# Designing a nanobody against a VOC domain-containing protein

Our target is a VOC domain-containing protein, possibly a single domain of it: MTSRFTELTIDCHDPERLAAFWCQVLDFKVIDRSEGKVEIGSWVPTVEDVRARQMPPTLLFVQVPEGKTVKNRLHLDVSPIDGSTEDEVTRLLGLGATKTDVGQGSDRNWVVMADPEGNEFDVLRTLAPQT

Our starting nanobody, numbered sequentially along the chain, is: EVQLVESGGGLVQPGGSLRLSCAASGGIFEIRIMGWFRQAPGKEREFVAAIDLKTGSTAYADSVKGRFTISADNSKNTAYLQMNSLKPEDTAVYYCAKILAHRLDDWGQGTLVTVSS

Predicted starting complex, target first:
Amino acid sequence: MTSRFTELTIDCHDPERLAAFWCQVLDFKVIDRSEGKVEIGSWVPTVEDVRARQMPPTLLFVQVPEGKTVKNRLHLDVSPIDGSTEDEVTRLLGLGATKTDVGQGSDRNWVVMADPEGNEFDVLRTLAPQT
Amino acid sequence: EVQLVESGGGLVQPGGSLRLSCAASGGIFEIRIMGWFRQAPGKEREFVAAIDLKTGSTAYADSVKGRFTISADNSKNTAYLQMNSLKPEDTAVYYCAKILAHRLDDWGQGTLVTVSS
């Protein structure tokens, strides 16, 4: 018996803002909202999906009072679906991401960015795997 | 946070009927899907039925199809489970839950249904 990756929880100041950003990055949908929480995934489950236990992995944004003070030790890596890394970076800048320098140097094969609350993530130079 | 309260359990003879209720209250929330699960002694909780509160769509476990009917009253944020033709195998604690993707974050305390002669 093993475990399955089902959800990543992201502590943040503004769950709605971050959820909206990541929905546009990943083409995800809001699945659920509650006070201080927004959950997103690649599709919204139906009752039949629930019966069959056919549900997407999710991101859950949870409001917390503390802020970010140091570089995150965990971060997402994303890959362009069918365009160049540079085109994707340009798109993400327009969505409110920033490029960031956390000491990675200039000769890396990926681009380090930050979401609107400063959480680091990478844009990879290889296209996303087919699903 | 959302609170779920089950009611309507009890002792019933085989072939009998019961109606369970699950009322949701508390906090600011959007409830899309409510569901019923049950747990018999020594077994895992199993899915019984679910309803989408916005569309009215339903799903049932194979073991209860044709006997159980889930419904909802959106004005009260309440789901109901009408259980007919009850069998001893339906004896369990019945839990309602707000069903999110792969998480069942909010569970009630459960209501006992005993089917025996």
């Amino acid at each position: 018996m093993t475990s399955r990756f089902t959800e990543l929880t992201i502590d943040c100041h503004d769950p709605e803002r971050l959820a909206a950003f990541w929905c546009q990055v990943l083409d995800f949908k809001v699945i659920d909202r509650s006070e201080g929480k927004v959950e997103i995934g690649s599709w919204v489950p139906t009752v039949e999906d629930v019966r069959a236990r056919q549900m997407p992995p999710t991101l859950l944004f949870v409001q917390v009072p503390e802020g970010k003070t140091v570089k995150n030790r965990l971060h997402l890596d994303v890959s362009p679906i069918d365009g160049s890394t540079e085109d994707e970076v340009t798109r993400l800048l327009g969505l409110g991401a920033t490029k960031t320098d956390v000491g990675q140097g200039s000769d890396r094969n990926w681009v380090v960015m930050a979401d609107p609350e400063g959480n680091e993530f990478d844009v990879l130079r290889t296209l996303a795997p087919q699903t | 946070e959302v609170q779920l309260v089950e009611s309507g359990g009890g002792l019933v003879q085989p072939g009998g009927s019961l109606r369970l209720s699950c009322a949701a209250s508390g906090g600011i929330f959007e409830i899309r899907i409510m569901g019923w699960f049950r747990q018999a002694p020594g077994k895992e909780r199993e899915f019984v039925a679910a309803i989408d509160l916005k569309t009215g769509s339903t799903a049932y476990a194979d073991s209860v199809k044709g006997r159980f009917t889930i419904s909802a009253d959106n004005s009260k944020n309440t789901a109901y489970l009408q259980m007919n033709s009850l069998k001893p195998e339906d004896t369990a604690v019945y839990y309602c839950a707000k069903i999110l993707a792969h998480r069942l974050d909010d569970w009630g305390q459960g209501t006992l249904v005993t089917v025996s002669s």

All structures and binding effects here are computed rather than measured, and they may be mistaken.

## Variant 1

For p.Phe29Leu, p.Ile33Ser, p.Ala101Ser and p.Arg103Asn, we compute weaker binding than for the starting design, which remains our baseline. There, binder Ile33 rests against target Thr46 and Val47, and binder Arg103 forms a salt bridge with target Glu7. Giving up that hydrophobic surface and charge may hurt, although the variant cannot be placed reliably.

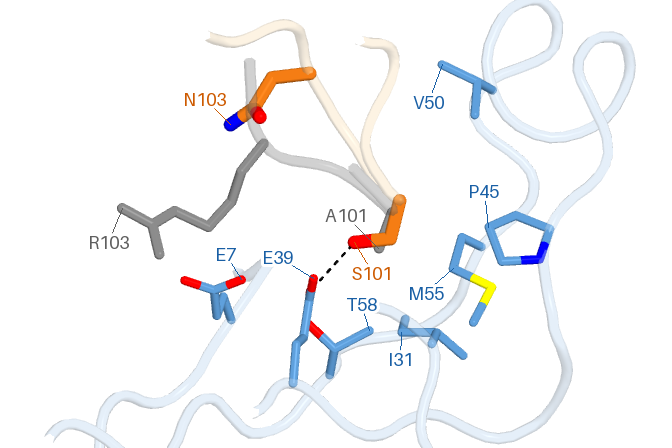
Here are p.Ala101Ser and p.Arg103Asn near target Glu7, Ile31 and Glu39, with old side chains gray, new ones orange and target residues blue. Throughout, dashed lines are the polar contacts of just the one model drawn; only those that persist from model to model count as bonds in the text.

## Variant 2

With p.Ile28His, p.Ala59Leu, p.Lys98Thr and p.Ile99Trp, the predicted binding outlook is strongly negative. No trustworthy complex emerges, but threonine cannot keep binder Lys98's salt bridge to target Asp32. Leucine and tryptophan may also crowd the target helix carrying Val47, Val50 and Arg51.

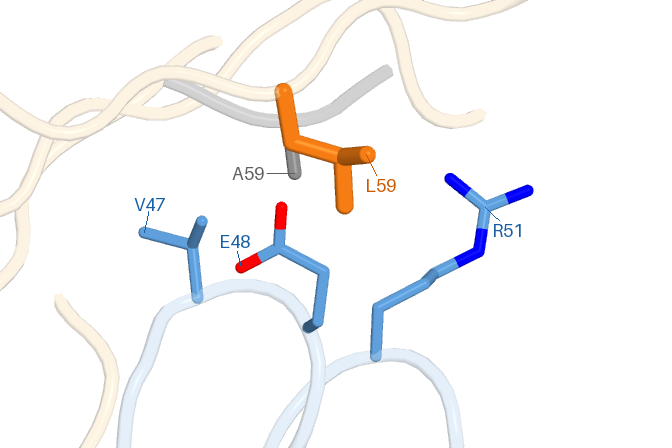
We see p.Ala59Leu beside target Val47, Glu48 and Arg51.

## Variant 3

In silico, p.Ile99Phe, p.Leu100His and p.His102Ser, all in the binder's CDR3 loop, should lower affinity. Binder His100 gains a hydrogen bond to target Asp32, but binder Lys98 loses its salt bridge to that same residue. Binder position 102 also stops bonding to the backbone of target Thr6 and Pro56. The losses seem to outweigh the gain.

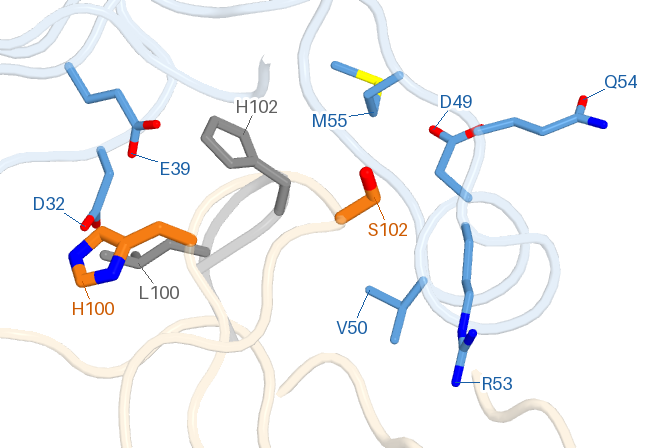
This view shows p.His102Ser and p.Leu100His with target Asp32, Glu39 and Met55.

## Variant 4

Together, p.Ile28Phe, p.Ile51Lys and p.Lys98Arg are predicted to be highly unfavorable. Arginine keeps the charge that pairs with target Asp32, and both binder isoleucines only graze the target. The old contacts do not explain so large a drop, and we have no dependable new ones.

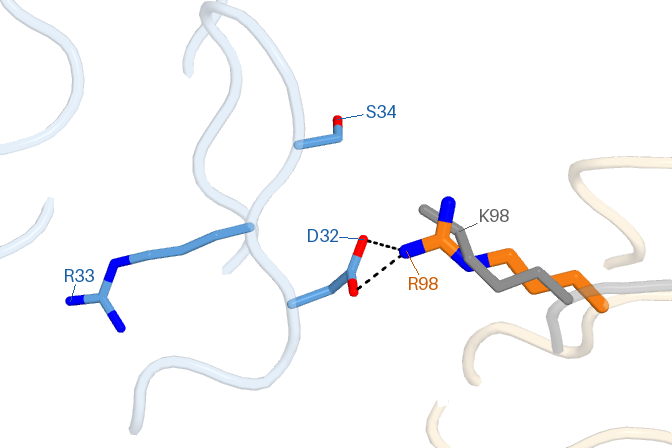
Here p.Lys98Arg appears with target Asp32, Arg33 and Ser34.

## Variant 5

Computationally, the binder carrying p.Ile28His, p.Glu30Arg and p.Ile51Gly binds less well than the baseline. All three original residues make only glancing contact, and the new arrangement is uncertain. Perhaps arginine repels target Arg33, or glycine loosens the binder's CDR2 loop.

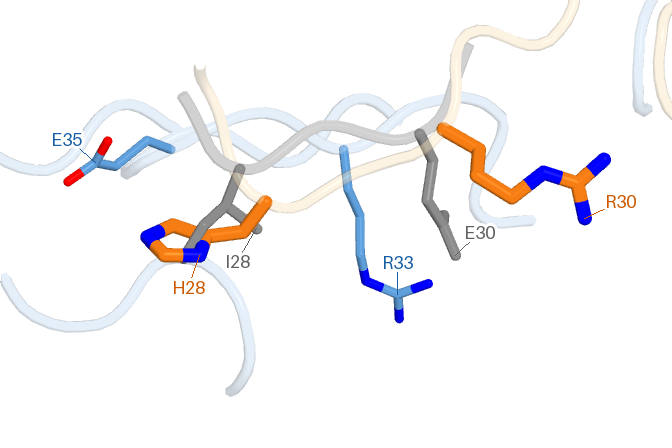
Target Arg33 and Glu35 accompany p.Ile28His and p.Glu30Arg.

## Variant 6

For p.Glu30Asn, p.Ile33Tyr and p.Ala101Met, we compute much weaker binding. In the baseline, binder Ile33 already meets target Thr46 and Val47, and binder Ala101 meets target Ile31. Larger side chains may not fit, though we lack a reliable structure to check.

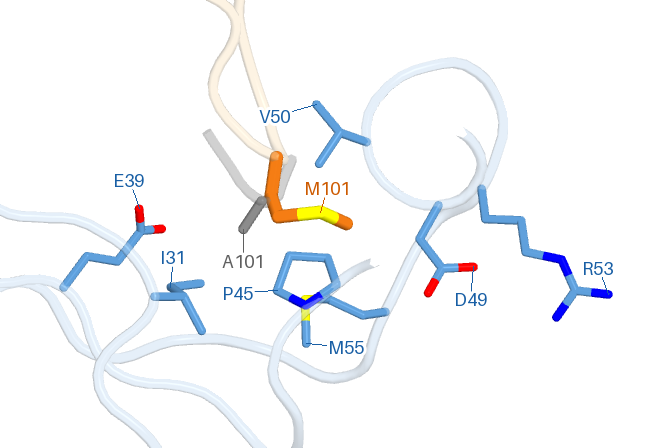
We see p.Ala101Met among target Ile31, Glu39, Pro45 and Met55.

## Variant 7

With p.Thr55Asp, p.Leu100Gly, p.His102Ser and p.Arg103Lys, the predicted binding outlook is positive, and all four enter the baseline.

The contacts do not explain why. Binder Asp55 and Ser102 have no lasting partner, Gly100 only brushes target Asp32, and binder Lys103 grazes target Glu7 where arginine made a salt bridge. Glycine may let CDR3 settle differently. Notice that p.His102Ser also appears in variant 3, so we cannot judge a mutation by its group's result.

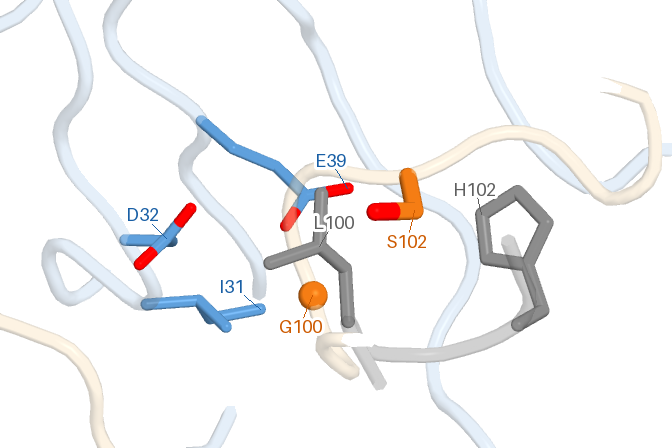
With the old binder laid onto the new pose, p.His102Ser and p.Leu100Gly appear near target Ile31, Asp32 and Glu39.

## Variant 8

In silico, p.Ala101Tyr should lower affinity sharply. Binder Ala101 lightly touches target Asp32 and Glu39, and with tyrosine no convincing complex forms. This time a single mutation is responsible, which suggests there is little room here for a ring.

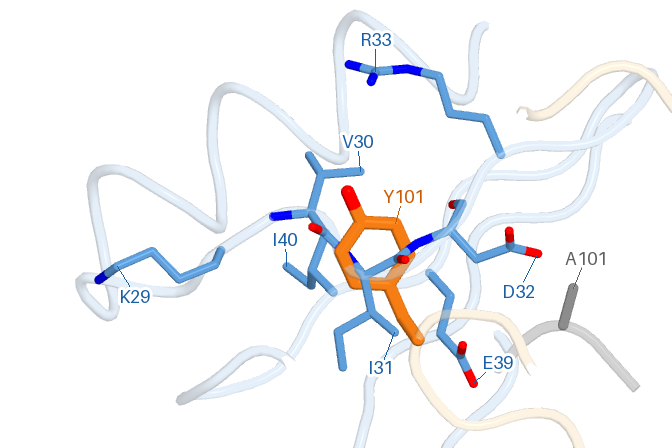
Laid onto the earlier pose, p.Ala101Tyr appears with target Ile31, Asp32 and Glu39.

## Variant 9

Together, p.Asp52Asn, p.Ala101Gly and p.Asp105Ser are predicted to be favorable, and we carry them forward. The backbone of binder Gly101 now hydrogen-bonds to target Glu39, plausibly because losing the methyl group allows a closer approach.

Elsewhere, binder Phe29 gains contact with target Arg33, while binder Arg32 and Ser102 bond to the target backbone at Pro45 and Thr6, respectively. The other two mutations add no contacts of their own, but shedding negative charge may help against this acidic patch.

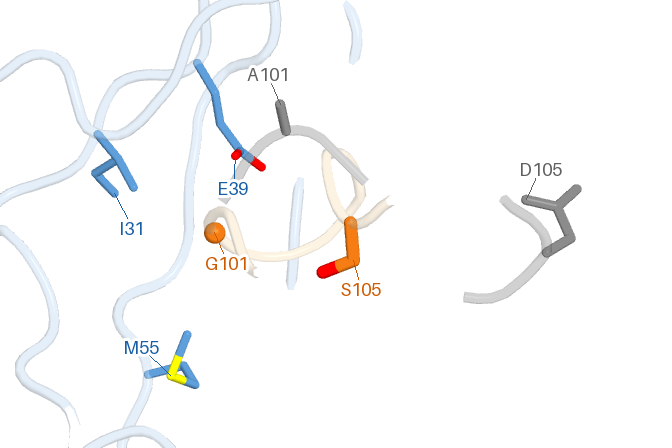
With the old binder laid onto the new pose, we see p.Ala101Gly and p.Asp105Ser alongside target Ile31, Glu39 and Met55.

## Variant 10

Computationally, the binder carrying p.Arg32Phe, p.Gly101Thr and p.Ser102Asp binds far less well than the baseline. All three replaced residues make hydrogen bonds: Arg32 to target Pro45, Gly101 to target Glu39, and Ser102 to target Thr6, Glu39 and Thr58. The new geometry is unresolved, but aspartate would probably be repelled by target Glu7 and Glu39.

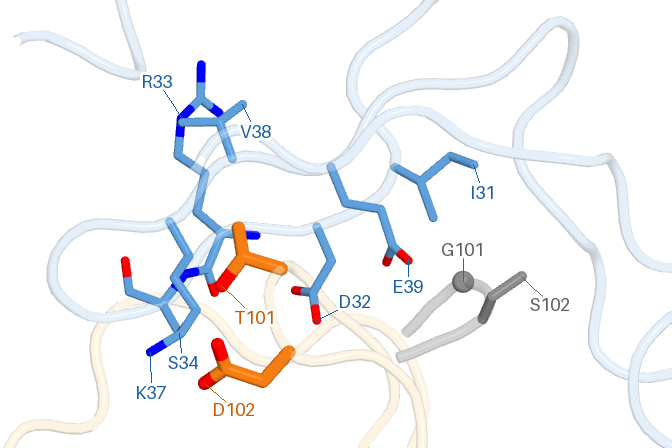
Laid onto the earlier pose, p.Ser102Asp and p.Gly101Thr appear with target Ile31, Asp32 and Glu39.

## Variant 11

For p.Leu104Pro, we compute tighter binding, and it joins the baseline. The leucine lies against target Asp32, Arg33, Lys37, Glu39 and Leu60, yet proline keeps no stable contact. Meanwhile, binder Ser102 trades its hydrogen bond to the target Thr6 backbone for bonds to target Glu7 and Glu39. Proline restricts the backbone, so it may help by shaping the loop.

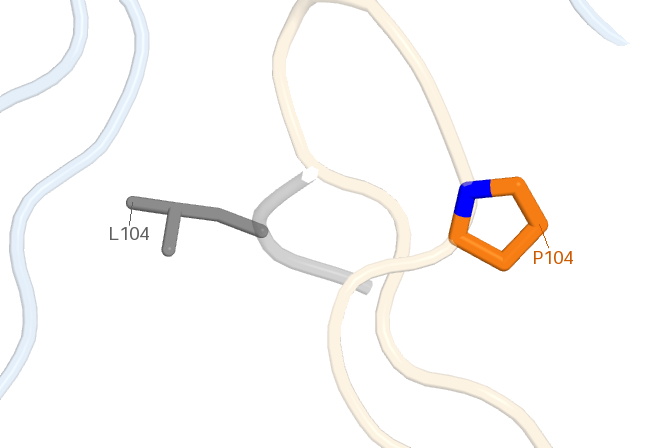
Here is p.Leu104Pro, with the old binder laid onto the new pose and no target residue near enough to draw.

## Variant 12

With p.Phe29Ile, p.Asn52Glu, p.Gly101Ala and p.Ser102Arg, the predicted binding outlook is negative. Binder Ala101 loses the backbone bond to target Glu39. Binder Arg102 still bonds to target Thr58 but, despite its charge, gives up serine's bonds to target Glu7 and Glu39. Fit seems to matter more than charge here.

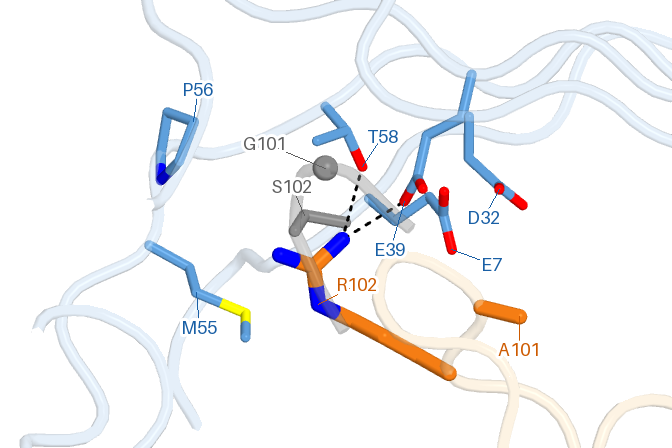
With the old binder laid onto the new pose, p.Ser102Arg and p.Gly101Ala appear near target Glu7, Glu39 and Thr58.

## Variant 13

In silico, p.Ala59Glu, p.Gly100Asn and p.Gly101Ile should lower affinity greatly. New contacts do form: binder Asn100 bonds to target Asp32 and Glu39, and binder Ile101 nestles against target Ile31, Trp43, Pro45 and Thr58. Binder Glu59 pairs with target Arg51, but also approaches the like-charged target Glu48.

However, glycine's backbone bond to target Glu39 disappears, and binder Arg32 releases target Val44 and Pro45. The added bulk may displace the neighboring CDR1 loop.

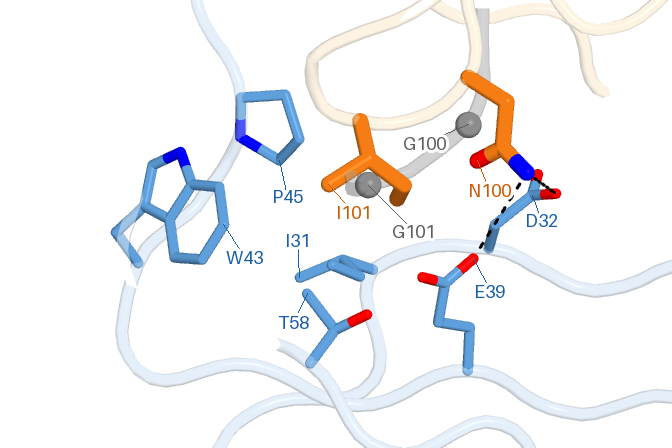
We see p.Gly101Ile and p.Gly100Asn among target Ile31, Asp32, Glu39 and Trp43.

## Variant 14

Together, p.Ile28Arg, p.Ala50Ile, p.Ser57Met and p.Ser105Lys are predicted to be highly unfavorable. Binder Ile50 reaches target Val50, while binder Phe47 loses it. Likewise, binder Lys105 gains a salt bridge to target Glu39, while binder Ser102 loses its hold on target Thr6 and Glu7. The new contacts may be competing with better ones.

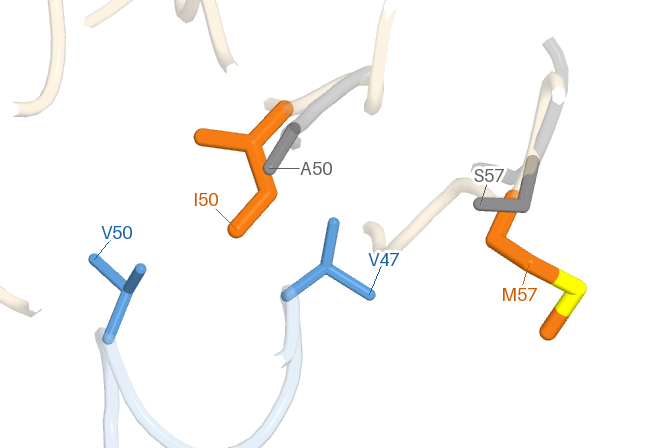
Target Val47 and Val50 accompany p.Ala50Ile and p.Ser57Met.

## Variant 15

Computationally, the binder carrying p.Phe29Ile, p.Glu30Asp, p.Gly100Ser and p.Lys103His binds less well than the baseline. Binder Lys103 by now forms a salt bridge with target Glu7, which histidine loses, and binder Ile29 lacks phenylalanine's contact with target Arg33 through Glu35. Binder Ser100 bonds to target Asp32 and Glu39, but that apparently cannot compensate, especially as binder Arg32 and Gly101 lose their hydrogen bonds.

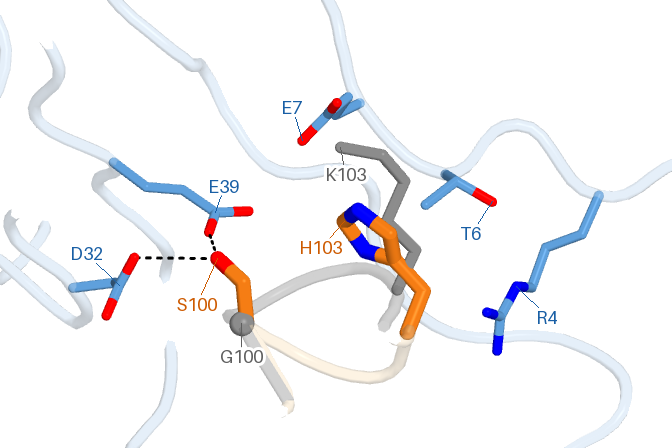
This view shows p.Lys103His and p.Gly100Ser with target Thr6, Glu7, Asp32 and Glu39.

## Variant 16

For p.Phe29Ile, p.Ile33Arg, p.Gly101Ser and p.Ser102Tyr, we compute much weaker binding. Without a credible complex, we reason from the baseline. Arginine would put a charge against hydrophobic target Val47, and tyrosine probably cannot fit where binder Ser102 bonds to target Glu7, Glu39 and Thr58.

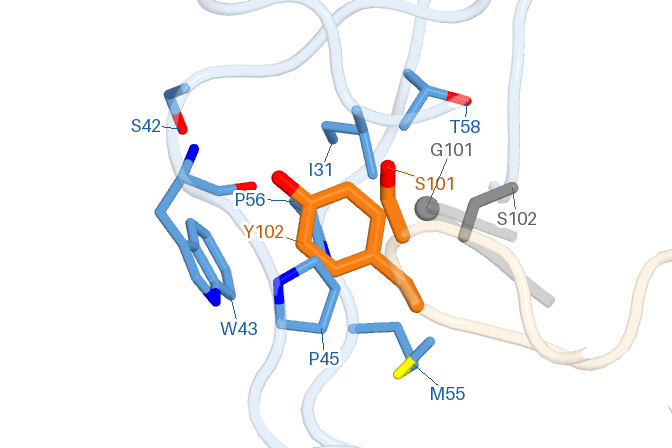
Laid onto the earlier pose, p.Ser102Tyr and p.Gly101Ser appear with target Ile31, Met55 and Thr58.

## Variant 17

With p.Phe29Glu, p.Ile33Thr and p.Ile99Val, the predicted binding outlook is negative. Binder Val99 still meets target Val50, but binder Glu29 leaves target Arg33 through Glu35, and binder Thr33 only skims target Val47. Binder Arg32 also loses its bond to target Pro45. Poorer CDR1 packing is a plausible cause.

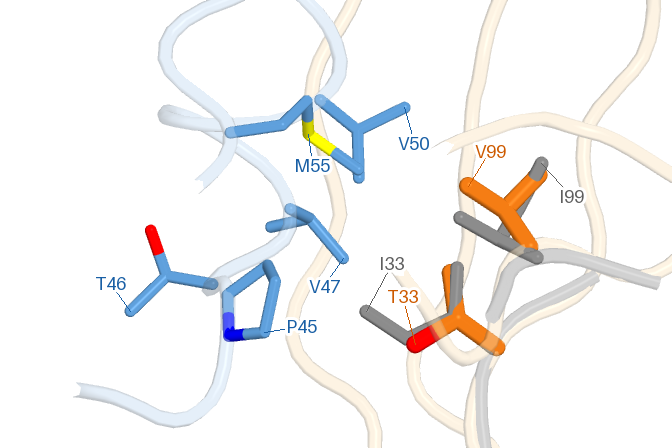
We see p.Ile33Thr and p.Ile99Val beside target Pro45, Val47 and Val50.

## What this target wants from a binder

Our best design combines variants 7, 9 and 11, and is predicted to bind far better than the start: EVQLVESGGGLVQPGGSLRLSCAASGGIFEIRIMGWFRQAPGKEREFVAAINLKDGSTAYADSVKGRFTISADNSKNTAYLQMNSLKPEDTAVYYCAKIGGSKPSDWGQGTLVTVSS

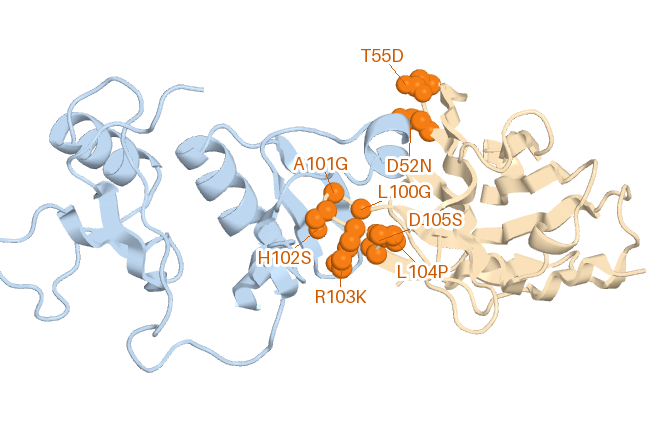
The whole final complex shows the target in pale blue and the binder in pale orange, with side chains that differ from the start as orange spheres.

The predictions favor a compact CDR3 against the target's acidic strands. That means glycine at binder positions 100 and 101, with the latter's backbone bonding to target Glu39, and a small hydroxyl side chain, Ser102, reaching target Glu7, Glu39 and Thr58. On either side, binder Lys98 and Lys103 supply positive charges for target Asp32 and Glu7. Binder Pro104 appears to help indirectly.

At the target helix, they favor hydrophobic cover for Val47 and Val50, provided by binder Ile33, Ile99, framework Phe47 and the small Ala50 and Ala59. In CDR1, they favor keeping aromatic Phe29 against target Arg33 through Glu35, and binder Arg32 bonded to the target Pro45 backbone.

They argue most directly against bulk at binder position 101. More tentatively, since those mutations come in groups, they discourage large or acidic replacements for binder Ser102, polar residues at 29 and 33, and larger ones at 50 and 59. Above all, they warn against adding a contact at the expense of the hydrogen bonds around it.